# Shaping a minibinder interface against LuxR

The target was the HTH-type transcriptional regulator LuxR from Pseudomonadota.

Target sequence: MKVSKQEKALTRKRILRAAVDVISEKGFKSASMREIARRAEVGDATIYNYFPTKESLLYGYCEEKQREVAEALKMIDDFNEYTLREQLQQLTETELALWLPDREFLAEVFTLTFSAPVAGAVNLAETRRLFNHMVEEMIDAAIEVGEIPDQPYRELLAPLYWDYFTGVLAFWLKDDSQGYANTTQLVDRSVEMIAMVLQTALIGKALDLFSFMFRSQISRHLEKLGDYTAPWKQAKRRFMDGGDG

Starting minibinder sequence: MVLLLILKFLDSDDPDERKRIRHQIAAVAVIEGQPLVAPIFLMFYGDDNGDDYDFFFELLKNN

Folding the sequences together gives this model.
């Protein structure tokens, strides 16, 4: 007898909700897979069919949160008529609104992640991919209709916004102002600035200048490493072509 | 995460911790798809003997 896709999805969500509750109450270290399984009303062996480790539960919920954010944005009437600034503002505010009930859990995510940041960045890969996809869709649509100019390094824009957003979350987690008013002001002012910069070719020109300034250092170290192609450009074998003038 | 690691680096006075964080910044920048951030950061805060750039280029070689 097969377990339906719908039944698996519902069980997965029960397990994640239980994990959030236990981790929020006890902290990540004190939470156990057995207690989470009991709280989710699943067998001890069953939980491992869904999540091999306690870390996968914690980061799995972060991934689910991004899917919830994407769904919430899709439900906004006329979202495609928002400016890029308004879309980025709405994304960031929707993230904060949907994380609000789970703020204590998110604090545990930050504690675990920054205890071993390289491993944390790897564990966040899917969460980051889901977030970046939303930002890429917004930027690509804005370029397509001519709202902002084409960006020659546009593959770097979503990763930069992710880094900004993790900074907003860290600020928010330490915000003791009434109604988190300080975070609201931060987001209002910083998203406005980001959108203004995206109206120009400033990011691309800054990266062109940086590449020109460090040309000798990059070339010397690449010779030391052999024929490695840097990941920031697909056409790396034409490295510095635009900057050779 | 790179911004927060930079802030942690700036708040540290321990040379061994600062070097560890510089290397964390370089690795996380590559993982997050921001590899150019690492050379920029190392230009301002890297060591004088090029060890940090050696580490960065070994990261690129191993990816």
């Amino acid at each position: 007898m097969k377990v339906s896709k719908q039944e698996k999805a519902l069980t997965r969500k029960r397990i994640l909700r239980a994990a959030v509750d236990v981790i929020s109450e006890k902290g990540f270290k004190s939470a156990s897979m057995r207690e989470i399984a009991r709280r989710a009303e699943v067998g001890d062996a069953t939980i491992y069919n869904y999540f091999p480790t306690k870390e996968s539960l914690l980061y799995g919920y972060c991934e689910e949160k991004q899917r919830e954010v994407a769904e919430a944005l899709k439900m906004i009437d006329d979202f495609n008529e928002y400016t890029l600034r308004e879309q980025l503002q709405q994304l960031t505010e929707t993230e904060l609104a949907l994380w609000l009930p789970d703020r204590e859990f998110l604090a545990e995510v930050f504690t675990l992640t920054f205890s071993a940041p390289v491993a944390g960045a790897v564990n966040l890969a899917e969460t980051r991919r889901l977030f970046n996809h939303m930002v890429e869709e917004m930027i690509d649509a804005a370029i397509e209709v001519g709202e902002i100019p084409d960006q020659p390094y546009r593959e770097l824009l979503a990763p930069l916004y992710w880094d900004y957003f993790t900074g907003v979350l860290a600020f928010w987690l330490k915000d003791d102002s009434q109604g988190y008013a300080n975070t609201t002001q931060l987001v209002d002012r910083s998203v406005e600035m980001i959108a203004m910069v995206l109206q120009t070719a400033l990011i691309g020109k800054a990266l062109d200048l940086f590449s020109f300034m460090f040309r000798s250092q990059i070339s010397r170290h690449l010779e030391k490493l052999g024929d490695y192609t840097a990941p920031w450009k697909q056409a790396k074998r034409r490295f510095m072509d635009g900057g050779d003038g | 995460m790179v911004l927060l690691l930079i802030l942690k680096f700036l708040d540290s006075d321990d040379p061994d911790e600062r070097k560890r964080i510089r290397h964390q910044i370089a690795a996380v920048a590559v993982i997050e798809g921001q590899p150019l951030v690492a050379p920029i950061f190392l230009m301002f805060y890297g060591d004088d003997n090029g060890d940090d750039y050696d580490f960065f280029f070994e990261l690129l070689k191993n990816n």

All structures and binding effects described here were predicted by computation, and none was measured.

## Helix 2 and the N-terminus

The first mutant combined A27Y and V28L and was strongly disfavored by the calculation relative to the starting design, which remained the template (the best design so far). In binder helix 2, A27 had rested against target V118, and V28 against target P117, V118 and A121. The larger side chains reached only those same partners, while binder I31 lost contact with target V122 and binder E32 lost its hydrogen bond to target W162. The added bulk may have nudged the helix away from a surface it already fitted.

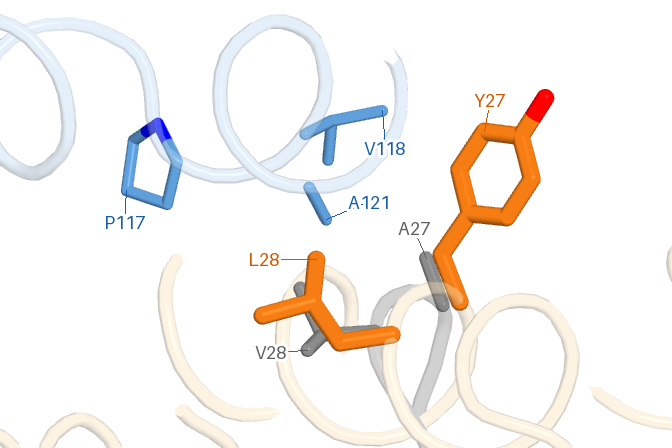
Binder mutations A27Y and V28L are shown beside target P117, V118 and A121, with old side chains in gray, new ones in orange and target residues in blue. Dashes in these pictures mark polar contacts in a single prediction; the text counts only contacts that most of the models share.

M1Q was predicted to weaken binding greatly. The binder's N-terminal methionine had nestled among target T113, F114, P117 and A121, while its backbone hydrogen-bonded to target D163 and T166. Glutamine kept those bonds and added one to the backbone of P117, but its close packing shrank to F114 alone. An extra hydrogen bond apparently could not compensate for placing a polar amide in a largely nonpolar pocket.

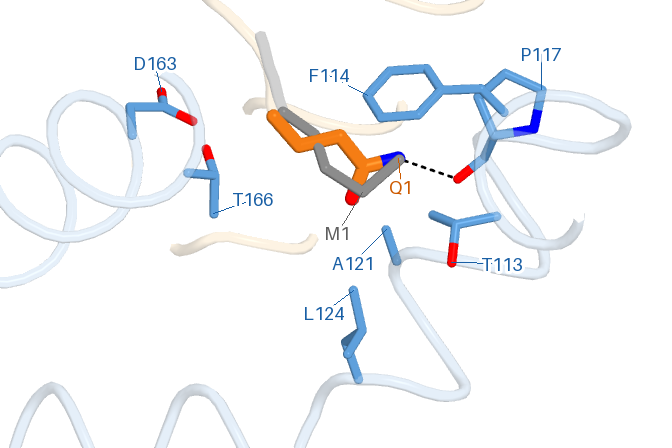
Binder mutation M1Q is shown among target T113, F114, P117, A121, D163 and T166.

Together, K8V, E32K and F57M produced a large predicted loss. In the template, binder K8 in helix 1 grazed target F114, and binder F57 in helix 4 lay against target I218 and H221. Binder E32 leaned on target R128 and hydrogen-bonded to target W162, though it also sat near the negative charge of target D163. A lysine might have relieved that repulsion, only to face the positive R128. The mutant could not be placed reliably on the target, so its contacts offered no explanation.

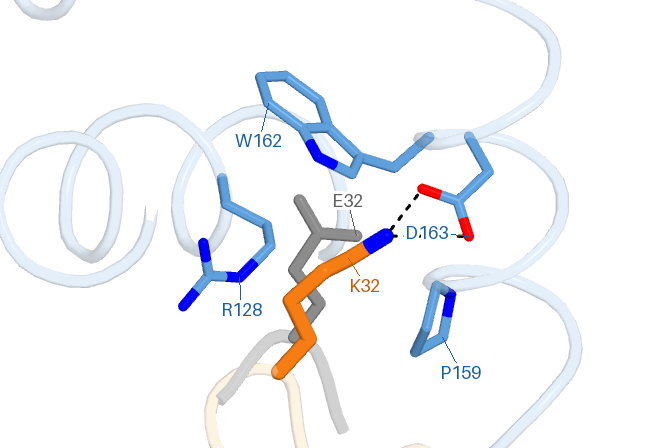
Binder mutation E32K is shown with target R128, P159, W162 and D163.

## The central loop and its flanking helices

With R20E and Q34L, the modelled interface improved, and this mutant became the template. Binder position 20, in helix 2, had no consistent target contact as either arginine or glutamate. In the following loop, binder Q34 had touched target P159 and L160, and leucine kept both while also reaching target L156. A hydrocarbon side chain plausibly suited this nonpolar patch better than an amide, although a contribution from the charge reversal at position 20 could not be excluded.

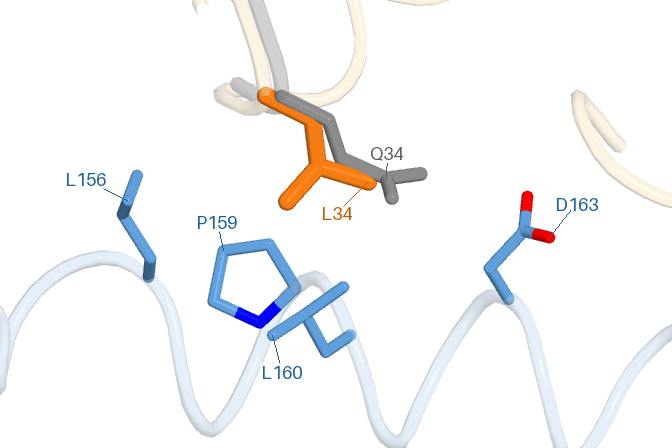
Binder mutation Q34L is shown beside target L156, P159, L160 and D163.

P39G was predicted to strengthen binding and was carried forward. The proline, in binder helix 3, had pressed against target F214, which glycine only brushed. Elsewhere, binder L36 gained contacts with target L207 and S211, and binder E32 settled against target W162, while binder F57 lost a contact with target F214. Proline constrains the backbone and cannot donate a helical hydrogen bond, so removing its ring may have let the neighboring residues seat themselves better.

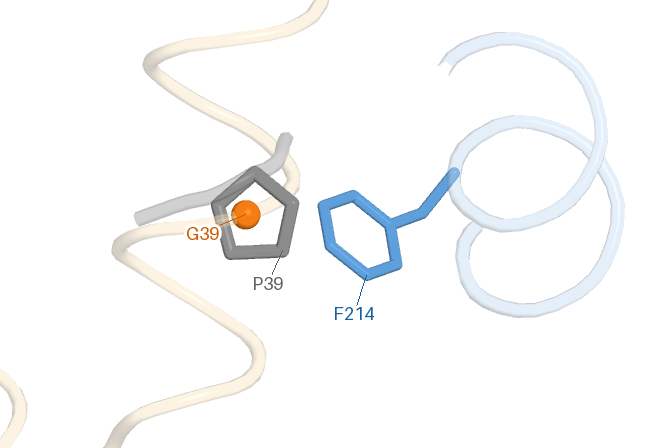
Binder mutation P39G is shown next to target F214.

When E32Y and G33P were introduced, the modelled interface deteriorated sharply. The binder's new tyrosine preserved the glutamate's contacts with target R128 and W162, including the hydrogen bond, and met target D163 without a charge conflict. Binder position 33 stayed at the fringe of target L156 and P159. Binder L36 picked up target Y153, while binder Y53 lost target I218. These contacts did not explain so large a loss, though proline may have strained a loop shape that glycine allowed.

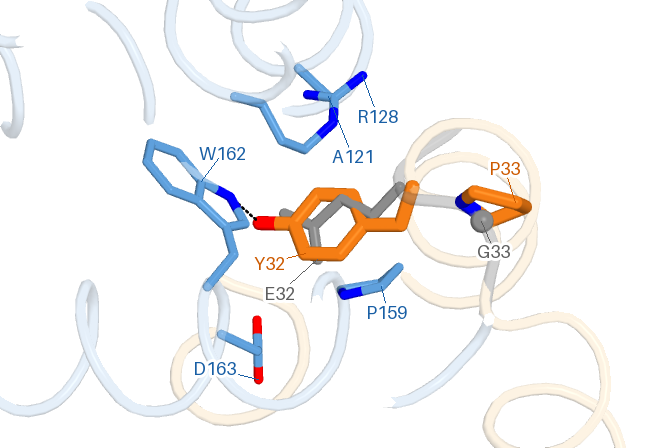
Binder mutations E32Y and G33P are shown with target A121, R128, P159, W162 and D163.

The combination of I31A, E32N and G39I was disfavored by the calculation. At binder position 31, alanine kept the backbone hydrogen bond to target R128 but no longer reached target A121. Binder N32 hydrogen-bonded to R128 and gave up target W162, while binder I39 restored close contact with target F214. Binder L4, L34 and L36 also lost their respective contacts with target G167, L156 and S211. Both the shorter helix 2 side chains and the renewed bulk at position 39 could have contributed.

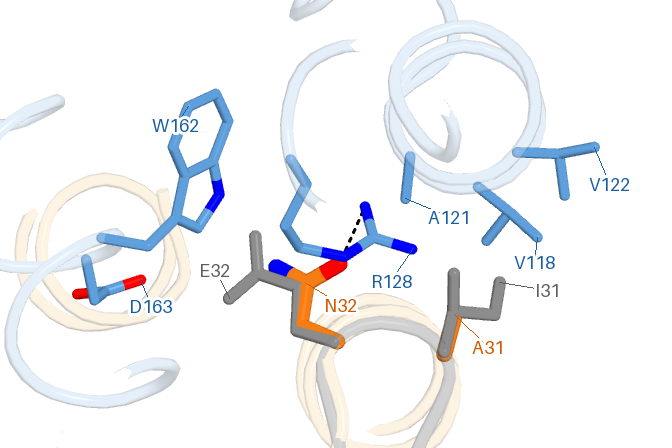
Binder mutations I31A and E32N are shown near target V118, A121, V122, R128, W162 and D163.

## Helix 1 and helix 3

A mutant carrying V2K, E32Y and I40L gave a large predicted loss. In the template, binder V2 in helix 1 bonded through its backbone to target D163, binder E32 engaged target R128 and W162, and binder I40 in helix 3 rested on target F210. No dependable bound arrangement emerged for the mutant. Tyrosine at position 32 had now appeared in two strongly disfavored mutants, which cast suspicion on it without isolating its effect.

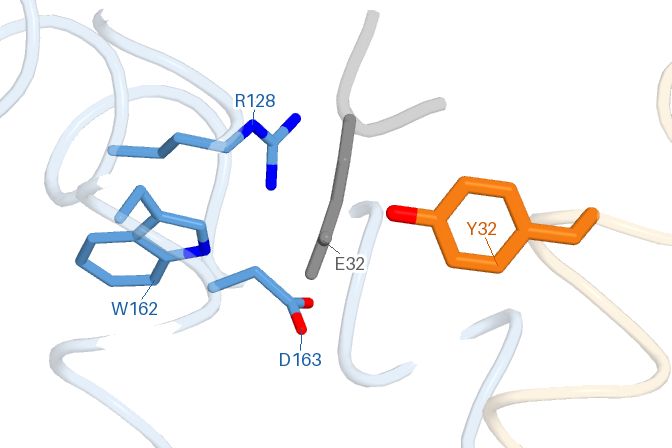
Binder mutation E32Y is shown with target R128, W162 and D163, with the mutant laid onto the template's pose.

L3I, G33E and L36A were jointly favored by the calculation, and all three entered the template. Binder position 3 kept its backbone hydrogen bond to target D163, and binder E33, like the glycine before it, only skimmed target L156 and P159. Binder L36 had lain against target L207 and S211, whereas alanine made just glancing contact with target L156 and L207.

Further along, binder M43 gained contact with target F210 and a backbone hydrogen bond to target Q217. Binder Y53 also hydrogen-bonded to Q217, although binder L34 lost target L156. A smaller residue at position 36 may have let helices 3 and 4 settle differently, but the predicted gain could be assigned only to the three mutations together.

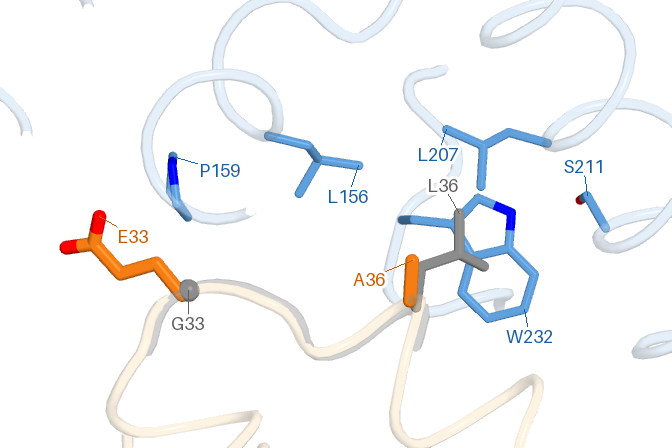
Binder mutations G33E and L36A are shown among target L156, P159, L207, S211 and W232.

L4I left predicted binding essentially unchanged, and the template kept its leucine. In binder helix 1, L4 had fitted against target F114, G167 and A170. Isoleucine retained these partners and added target T166. This site seemed to accept either aliphatic shape, and the extra contact brought no evident advantage.

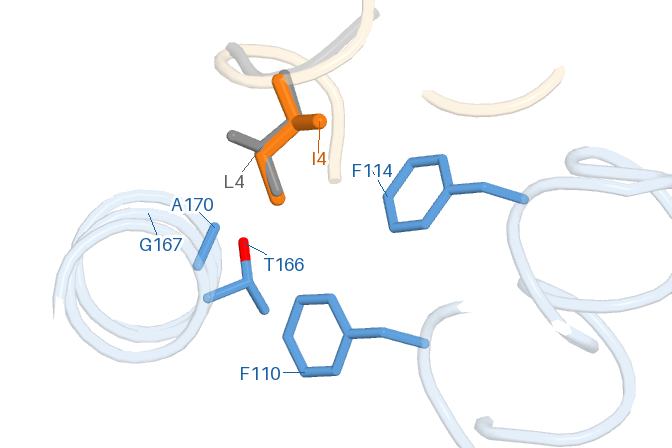
Binder mutation L4I is shown with target F110, F114, T166, G167 and A170.

## Helices 3 and 4 and the N-terminal pocket

Pairing P35L with D54N was predicted to weaken binding severely. Binder P35, at the start of helix 3, had no persistent target contact, and binder D54 in helix 4 lay at the edge of target H221 and L225. The mutant's position on the target was uncertain, and the sparse original contacts did not account for the result. Proline often suits the first turn of a helix, so the cost may have arisen within the binder's own fold.

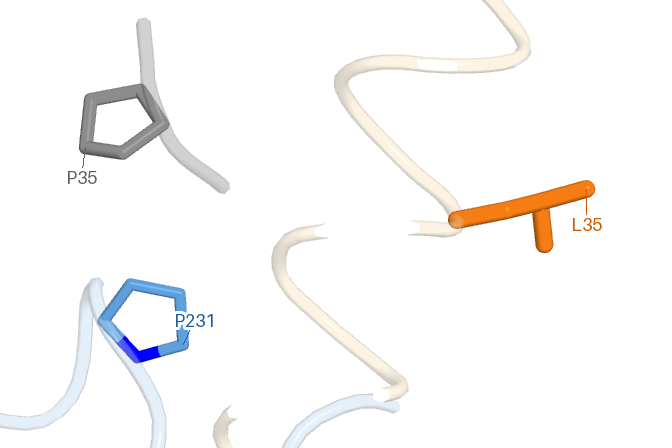
Binder mutation P35L is shown near target P231, with the mutant laid onto the template's pose.

M1Q, now made on the updated template, gave a predicted loss. The binder's glutamine again kept target F114 and the backbone bonds to target D163 and T166, trading methionine's wider packing for a hydrogen bond to the backbone of target P117. This time binder E32 also lost its hydrogen bond to target W162. Losses in two backgrounds supported the inference that this pocket preferred methionine's nonpolar side chain to an amide.

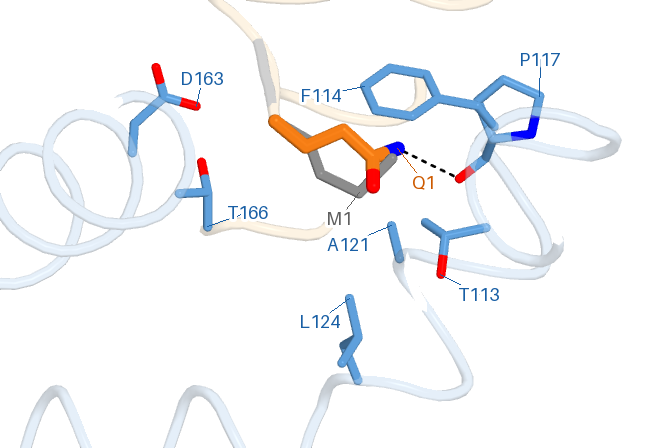
Binder mutation M1Q is shown beside target T113, F114, P117, A121, D163 and T166.

The triple mutant M1L, E32R and I40M was heavily disfavored by the calculation. It altered the binder's contacts with the pocket around target F114, with target R128 and W162, and with target F210, and it yielded no trustworthy model of the complex. Positions 1 and 40 stayed hydrophobic but changed shape, while position 32 became positive. Repulsion from R128 would fit both this result and the earlier E32K mutant, but neither tested it alone.

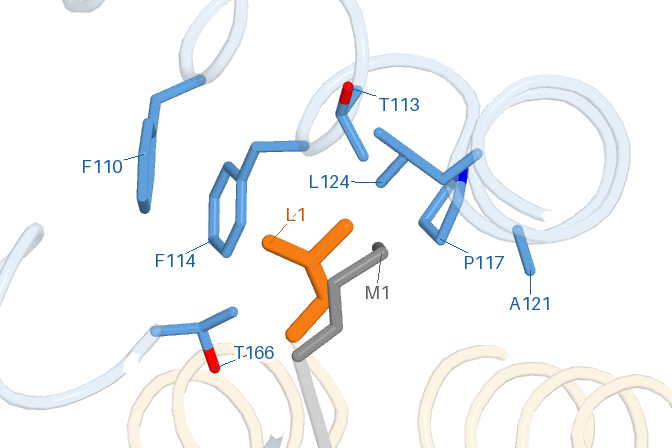
Binder mutation M1L is shown among target F110, T113, F114, P117, A121, L124 and T166.

F56Y made no appreciable difference to predicted binding and was not carried forward. In binder helix 4, F56 had only just reached target F214, whereas tyrosine made fuller contact with it. This peripheral position apparently had room for a hydroxyl group but gained little from it.

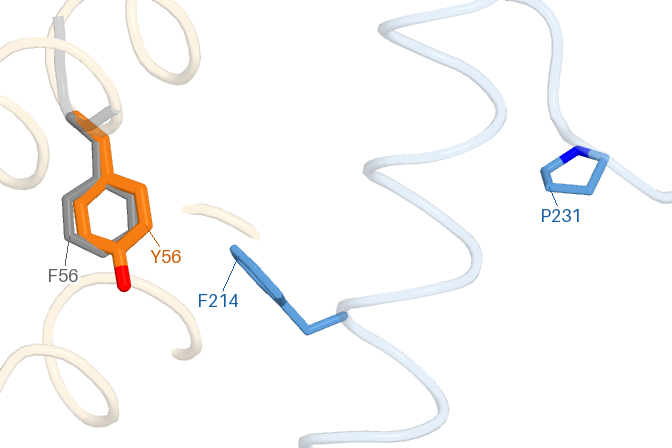
Binder mutation F56Y is shown with target F214 and P231.

With L4K and I31Q, the modelled interface deteriorated greatly. Binder L4 had occupied the nonpolar surface formed by target F114, G167 and A170, and binder I31 had covered target A121 while its backbone bonded to target R128. The calculation found no convincing placement for the mutant. Burying a lysine's charge would probably be costly, as might putting an amide against A121, but the two effects were not separated.

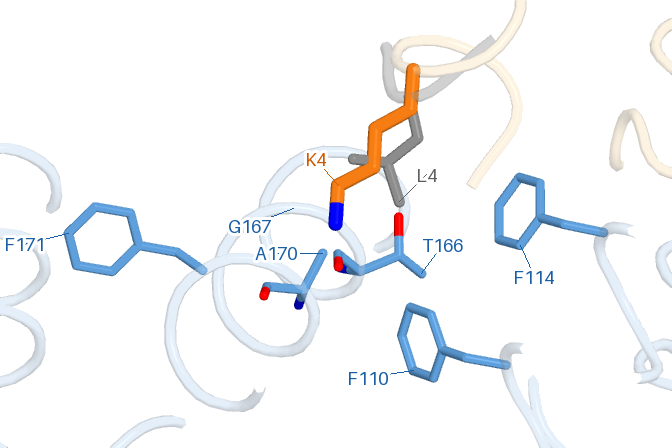
Binder mutation L4K is shown with target F110, F114, T166, G167, A170 and F171, with the mutant laid onto the template's pose.

## The whole interface

The best design carried L3I, R20E, G33E, Q34L, L36A and P39G. Its interface was modelled with confidence, and it showed a large predicted gain over the starting design.

Final sequence: MVILLILKFLDSDDPDERKEIRHQIAAVAVIEELPAVAGIFLMFYGDDNGDDYDFFFELLKNN

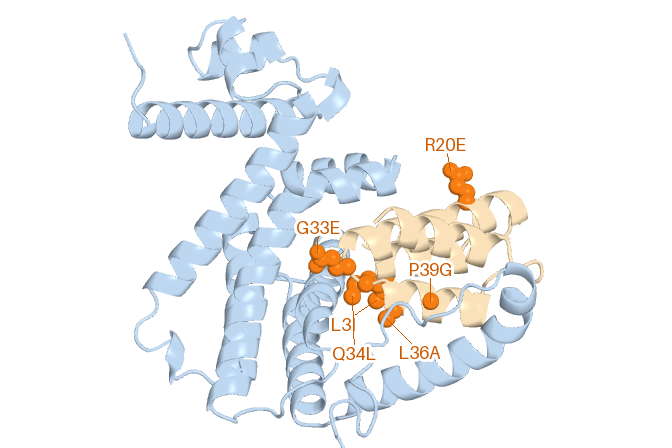
The final complex is shown with the target in pale blue, the binder in pale orange and the side chains that differ from the start as orange spheres.

The predictions favored a hydrophobic binder N-terminus, with M1, L4 and L5 gathered around target F114 and the backbone of the first three residues bonded to target D163. Methionine was preferred to glutamine at position 1, and either leucine or isoleucine served at position 4. In helix 2, the favored designs kept compact A27 and V28 against target V118, nonpolar I31 against target A121, and E32 beside target R128 and W162. Every mutant that replaced E32 was disfavored, although each also carried other mutations.

Beyond helix 2, the calculation favored a design with nonpolar L34 on target P159 and L160 and small residues at binder positions 36 and 39, of which only G39 was tested alone. The binder's larger I40, M43, F44, Y53 and F57 covered the target surface formed by F210, M213, F214 and I218, supported by hydrogen bonds to target Q217.

The predictions argued against a polar amide at binder position 1. More tentatively, because the mutations came in groups, they also argued against added bulk at 27 and 28, charged or polar residues at 4 and 31, positive or aromatic residues at 32, and introducing proline at 33 or removing it from 35.